Interviewer: The target is a DUF6985 domain-containing protein from Massilia.

Target sequence: MNVPNMFGLFKSRPCHHPDLGTLTRSRGMWRGALRLASHPVPVAVSGTRQGPDAAALAAACAAPGLLPGWMPIVARALFDHYAPGLDAYRRGEFDTADDPFPLISKPAEVWKHVKLVFLAASPVDGQMMTELGYETAWDIEHTLCARFVGNDFIELNGSVLPP

Starting nanobody, numbered sequentially along the chain: QVQLVESGGGLVQAGGSLRLSCAASGYTSGIQYYGWFRQAPGKEREGVAAMDIIEDDTLYADSVKGRFTISRDKGKNTVYLQMDSLKPEDTATYYCAAGRADDYSDKNIHWGQGTQVTVSS

Backbone model:
Amino acid sequence: MNVPNMFGLFKSRPCHHPDLGTLTRSRGMWRGALRLASHPVPVAVSGTRQGPDAAALAAACAAPGLLPGWMPIVARALFDHYAPGLDAYRRGEFDTADDPFPLISKPAEVWKHVKLVFLAASPVDGQMMTELGYETAWDIEHTLCARFVGNDFIELNGSVLPP
Amino acid sequence: QVQLVESGGGLVQAGGSLRLSCAASGYTSGIQYYGWFRQAPGKEREGVAAMDIIEDDTLYADSVKGRFTISRDKGKNTVYLQMDSLKPEDTATYYCAAGRADDYSDKNIHWGQGTQVTVSS
């Protein structure tokens, strides 16, 4: 077959999803958006060049309905991540002149100091993993990802790069 | 603008090997695709081998599969085409090409000047 523009064979046509809008493929993921937590949130789902995975789409679309039940779990995980920094702050171990350290006394208070910045769904070790990426006021160097398999919380992970 | 400079072409006997090089310089940020195309006299330019350097994938024209290998040295910003088991029908001018991410138009392919490969029978 004559292929005058071979680069086009790497490209995927956008597709439409009723809940995620127009999905485009970039950096190995199909990307759309979903309204979560009162704002549009970028969504990335796994798939091939031919289209997104049905299981990844299902996991991403289930997240809005599951999020209220997830929020107390994620709040505790975020607070546990926060707490060592509070100890260091109270000992005077870092300069807060330019970036005030938030004073949080219980898990439910974390939500005033974080922002949900992405949702991702892709398989990990054969199981569909849903990730909620949070930026936090106490760790501006990292995005913290709350990871779920189905409805089961797995971990809060600070080593995952945004998709 | 990106500049692409090919080298390594020449005359070779059928069954022989050549390695083409393409040095990329200038504005290379945002390039996702590198490839080799060829054009024989009286024919249209055709794709030979291509790579997606972001998703780490390659494609080959059927006529060269198993004989040609595209590769890249990221540190030298150089793309190669190893051509083995050459046939007279591989005779053509070979062009290095680059394409940027999120560019859906064929008009934005960046081309080198070309290097001649001649395979004698």
């Amino acid at each position: 077959m004559n292929v005058p523009n071979m680069f086009g064979l790497f490209k995927s046509r956008p597709c439409h999803h009723p809940d995620l809008g127009t999905l485009t493929r970039s950096r190995g993921m199909w990307r759309g958006a979903l309204r979560l937590a009162s704002h549009p949130v970028p969504v990335a789902v796994s798939g091939t060049r031919q289209g997104p995975d049905a299981a990844a789409l299902a996991a991403a679309c289930a997240a809005p309905g599951l999020l209220p039940g997830w929020m107390p779990i994620v709040a505790r995980a975020l607070f546990d991540h926060y707490a060592p920094g509070l100890d260091a702050y109270r000992r005077g171990e870092f300069d807060t002149a330019d970036d005030p350290f938030p004073l949080i006394s219980k898990p439910a208070e974390v939500w005033k100091h974080v922002k949900l910045v992405f949702l991702a769904a892709s398989p990990v070790d054969g199981q569909m993993m849903t990730e909620l990426g949070y930026e936090t006021a106490w760790d501006i160097e990292h995005t913290l990802c709350a990871r779920f398999v189905g409805n089961d919380f797995i971990e809060l992970n600070g080593s995952v790069l945004p998709p | 603008q990106v500049q692409l400079v090919e080298s390594g072409g020449g005359l070779v006997q059928a069954g022989g090997s050549l390695r083409l090089s393409c040095a990329a310089s200038g504005y290379t940020s945002g390039i996702q695709y590198y490839g080799w195309f060829r054009q024989a006299p009286g024919k249209e330019r055709e794709g030979v081998a291509a790579m997606d350097i972001i998703e780490d994938d390659t494609l080959y024209a059927d006529s060269v599969k198993g004989r040609f290998t595209i590769s890249r040295d990221k540190g030298k910003n150089t793309v190669y085409l190893q051509m083995d088991s050459l046939k007279p029908e591989d005779t053509a001018t070979y062009y290095c090409a680059a394409g940027r991410a999120d560019d859906y138009s064929d008009k934005n392919i960046h081309w080198g000047q070309g290097t001649q490969v001649t395979v004698s029978s």

Designer: All structures and outcomes here are predictions, with no measured affinities behind them.

Interviewer: What does S105P do in the binder's CDR3?

Designer: It scores level with the starting design, which remains the reference. Serine has no stable contact, whereas proline rests against target K11, to no apparent benefit.

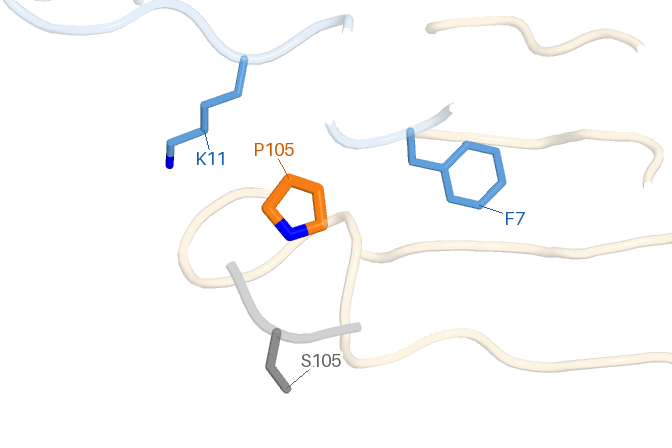
S105P near target F7 and K11, with the old binder overlaid on the new pose (old side chain gray, new orange, target blue). The close-ups each come from a single predicted structure, whose polar contacts are dashed; the description keeps to bonds found in a majority of the models.

Interviewer: And D57E, in CDR2?

Designer: This mutant scores above the reference and replaces it. Glutamate keeps the salt bridge to target R49 and now lies against that arginine instead of target F10. Its extra reach may help, though CDR3 also gains contacts with target F7, S26 and R27.

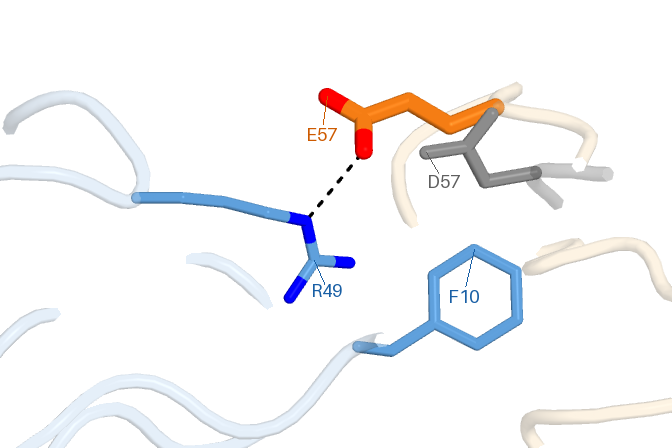
D57E beside target F10 and R49.

Interviewer: What about Q32E+I54F, spanning CDR1 and CDR2?

Designer: The pair scores above the reference and is carried forward. Q32 only grazes target R27 and R49, while E32 hydrogen-bonds to R27's backbone. F54 meets R27 as isoleucine does, but offers a flat ring, which suits arginine. Either replacement could be responsible.

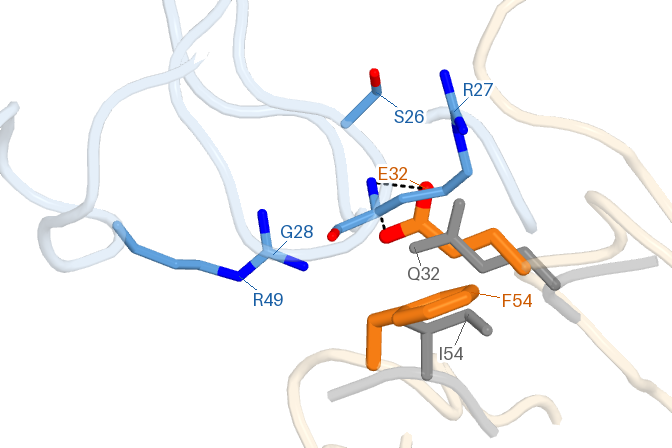
Q32E+I54F with target S26, R27, G28 and R49.

Interviewer: How does G99S fare in CDR3?

Designer: It scores below the reference. Glycine merely brushes target F7; serine presses against it and hydrogen-bonds to target K11. However, binder E57 loses its packing with target F10 and R49, so the added side chain may shift the fit.

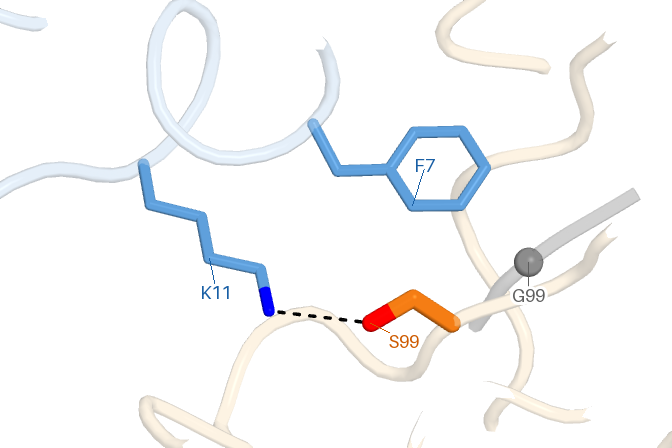
G99S near target F7 and K11.

Interviewer: Take Y33V+A50W+D52Y+E57I.

Designer: That scores far below, with no reliable placement on the target. In the reference, binder Y33 and A50 meet the target helix carrying F7 and F10, while D52 and E57 pair with target R49. Tryptophan may crowd the helix, and both salt bridges become impossible.

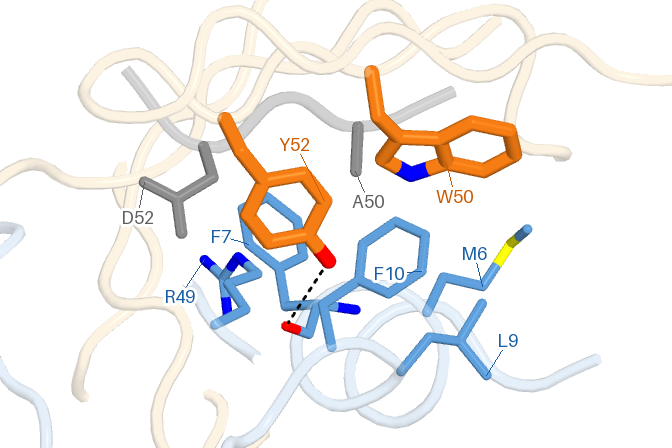
D52Y and A50W with target M6, F7, F10 and R49.

Interviewer: What happens with Y33F+Y34P+D52E+A97R?

Designer: It scores far below the reference, and the binding mode is uncertain. Y33F and D52E are conservative, but proline could distort the binder's strand at 34, and arginine adds bulk and charge where A97 meets target F7. None is isolated as the cause.

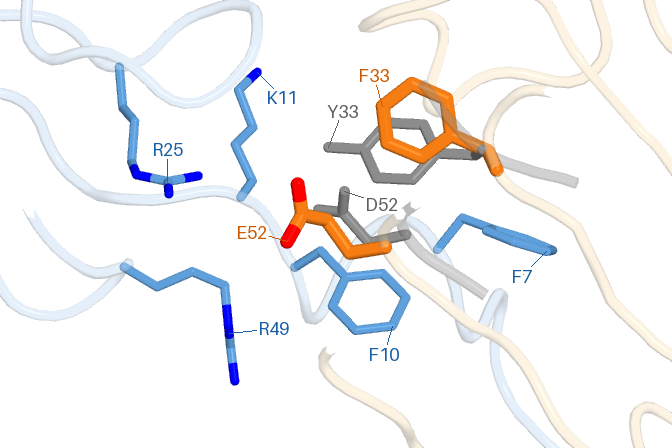
D52E and Y33F near target F7, F10 and R49.

Interviewer: And E32H+Y34E+E55W+I109V?

Designer: Again the mutant scores far below, without a trustworthy complex. It removes E32, which bonds to target R27's backbone, and E55, which pairs with target R25. Losing acids beside arginines is one possible explanation. Binder Y34 and I109 only skim target F7 in the reference.

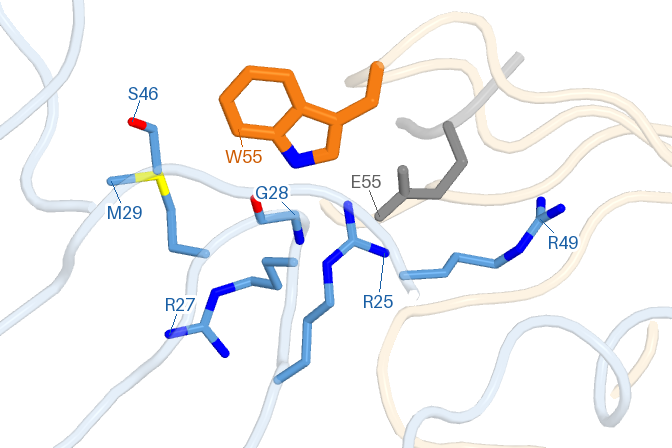
E55W near target R25, R27 and R49.

Interviewer: How about E32Q+F54L+G99S+K107R?

Designer: It scores far below the reference, and no dependable structure emerges. It gives up the acid and the ring beside target R27 and includes G99S, already unfavorable alone. Binder K107 has no regular target contact to lose.

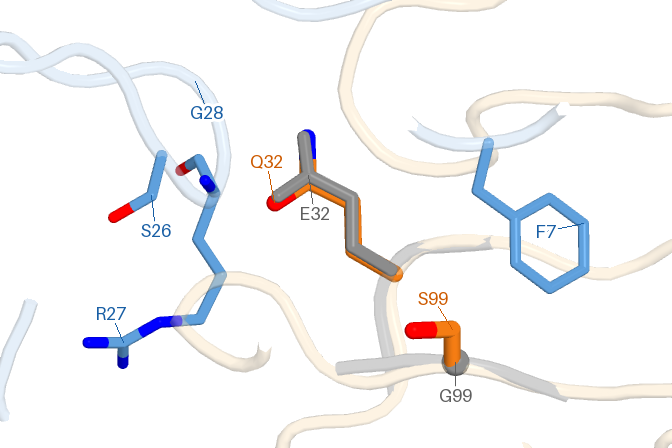
G99S and E32Q overlaid on the reference pose, near target F7, S26 and R27.

Interviewer: What comes of D52W+F54D+E57F+D102Q?

Designer: This scores far below too, with its position unresolved. Large rings replace both acids paired with target R49, possibly crowding target F10, and the ring against target R27 disappears. Binder D102 makes no lasting contact in the reference.

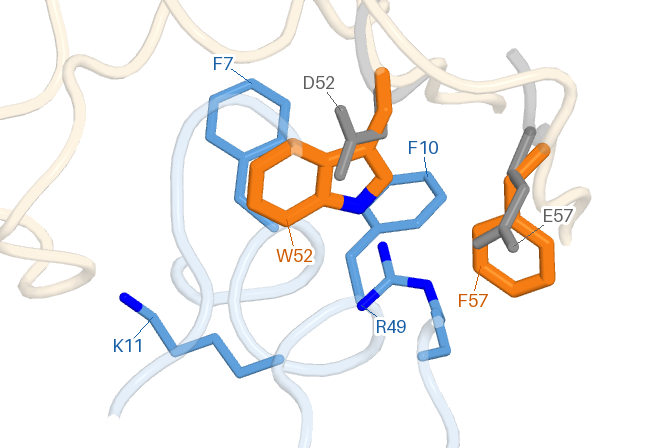
D52W and E57F overlaid on the reference pose, near target F10 and R49.

Interviewer: Where does E57M+S105P land?

Designer: It scores above the reference and takes its place. Methionine keeps glutamate's packing against target F10 and R49, and P105 adds contact with target K11. Binder positions 57 and 52 both lose their salt bridges to R49, so those look dispensable. A flexible, nonpolar chain may suit F10 and the arginine's hydrocarbon stem. S105P alone is neutral on the starting design, which hints at methionine without proving it.

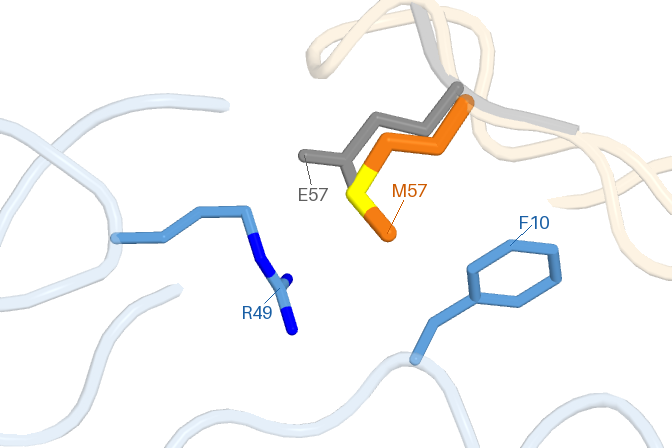
E57M with target F10 and R49.

Interviewer: What about Y33S+L59E?

Designer: The mutant scores far below and has no convincing placement. Binder Y33 covers target F7 and F10, and binder L59 covers target L9 and F10. A small polar residue and an acid are probably poor partners for that greasy helix.

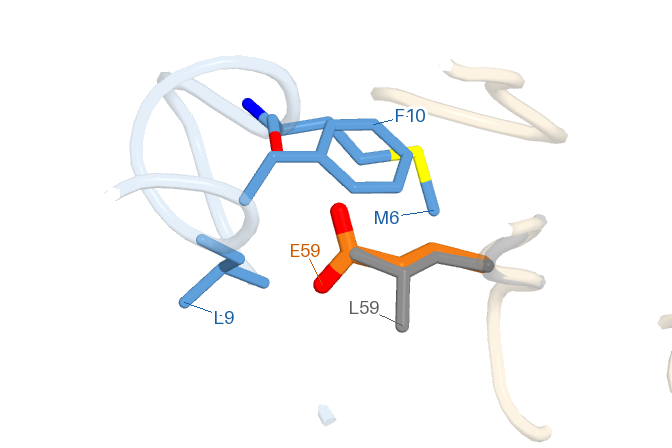
L59E overlaid on the reference pose, beside target M6, L9 and F10.

Interviewer: And E32L+D52Y?

Designer: Together they score far below the reference. Leucine still touches target R27 but loses the hydrogen bond to its backbone. Y52 supplies one instead and keeps contact with target F10, while binder E55 stops packing against target R49. Lost negative charge or added bulk could be the cost.

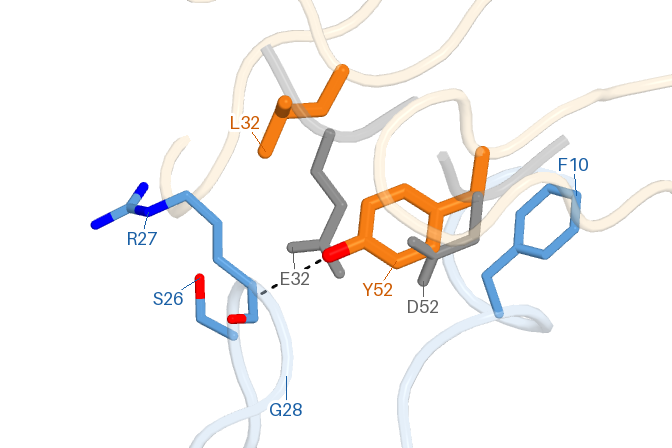
D52Y+E32L with target F10, S26 and R27.

Interviewer: How does Y33I do alone?

Designer: It scores far below the reference. Isoleucine still reaches target F7 and F10, although binder A97 loses F7 and new contacts appear elsewhere. Those changes hardly explain such a drop; I infer that tyrosine's shape matters beyond simple hydrophobicity.

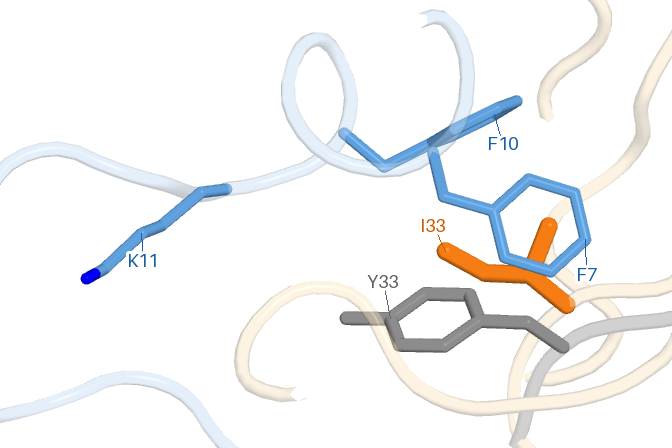
Y33I near target F7, F10 and K11.

Interviewer: What follows from T58P+D103T?

Designer: That mutant scores far below. Position 103 goes from grazing target K11 to bonding with target N5 through its backbone, while 58 loses its faint contact with target F10. Binder M57 leaves target F10 and R49, and binder E32 loses its bond to target R27. Proline may distort CDR2, though the replacements aren't separated.

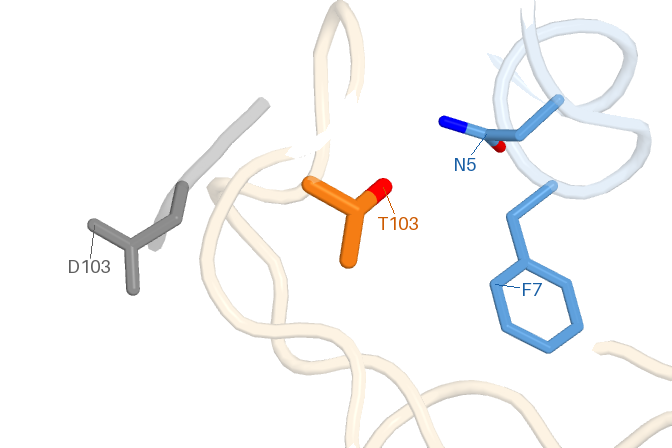
D103T near target N5 and F7, with the old binder overlaid on the new pose.

Interviewer: And S29I+G30Y+A101G+Y104D?

Designer: It scores above the reference, so all four carry forward. Y30 lies against target R27, which G30 only brushes, and I29 gains a faint contact there. G101 trades alanine's marginal contacts for a backbone hydrogen bond to target K11. Neither residue at 104 engages the target consistently. The ring and backbone bond are plausible contributors.

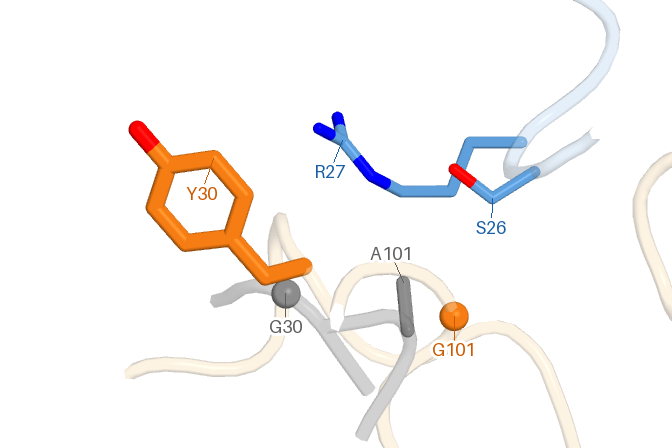
A101G and G30Y near target S26 and R27.

Interviewer: What about Y30R+Y34L+T58S+A97R?

Designer: This scores below the reference. R30 replaces the ring with a positive charge near target R27, probably causing repulsion. R97 touches target F7 as alanine does, but binder I109 loses that contact. Positions 34 and 58 stay peripheral, and blame can't be assigned to one replacement.

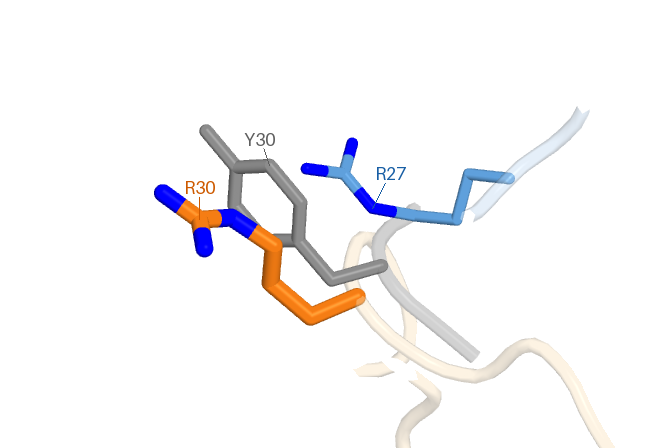
Y30R beside target R27.

Interviewer: And F54I+G101R?

Designer: The pair scores far below the reference. I54 fails to hold F54's contact with target R27, and R101 moves against R27, giving up glycine's backbone bond to target K11. Binder Y30 loses its packing on R27 and binder E32 its hydrogen bond there. The incoming arginine may disrupt that cluster, since I54 does reach R27 in the starting design.

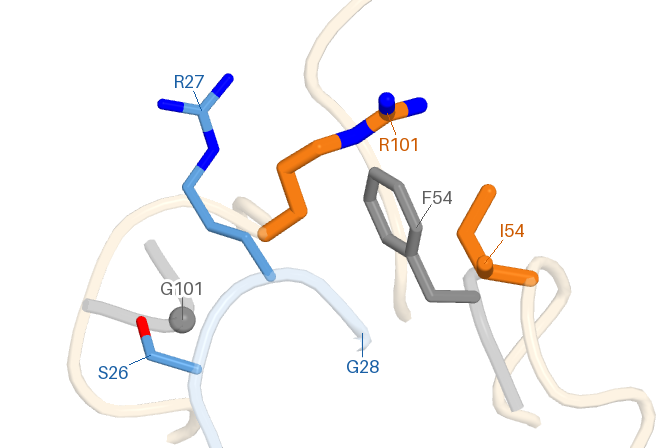
G101R+F54I with target S26, R27 and G28.

Interviewer: Which design is best overall?

Designer: The one carrying S29I+G30Y+Q32E+I54F+D57M+A101G+Y104D+S105P. It scores far above the start, with a confidently predicted interface.

Final sequence: QVQLVESGGGLVQAGGSLRLSCAASGYTIYIEYYGWFRQAPGKEREGVAAMDIFEDMTLYADSVKGRFTISRDKGKNTVYLQMDSLKPEDTATYYCAAGRGDDDPDKNIHWGQGTQVTVSS

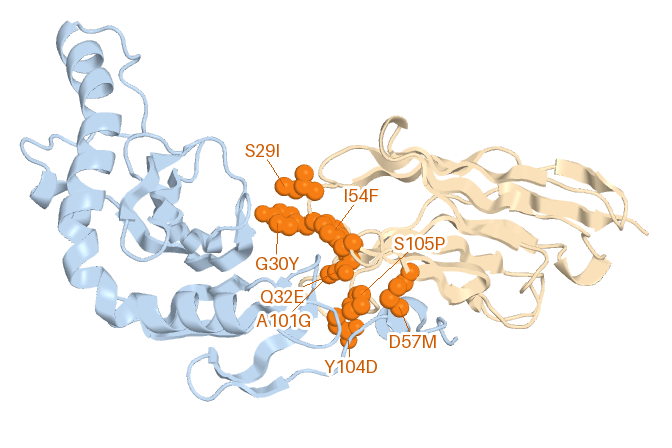
The final complex, target pale blue and binder pale orange, with side chains that differ from the start as orange spheres.

Interviewer: What does this target want from a binder?

Designer: The predictions favor a largely nonpolar surface against the target helix at M6, F7, L9 and F10. Binder Y33, F37, A50, L59, A97, P105 and I109 provide it, and the case for tyrosine at 33 is especially clear.

Around target R27, they favor aromatic rings at binder 30 and 54, with glutamate at 32 bonding to the target backbone. Binder E55 pairs with target R25, while target F10 and R49 accept the small D52 and flexible M57. In CDR3, G101 bonds through its backbone to target K11, and D106 bonds to target N5 and the helix backbone.

They argue against positive charges near target R27, bulky rings at binder 50 or 52, an acid at 59, proline at 34 or 58, and serine at 99. Except for serine at 99, those warnings come from combined replacements and remain tentative.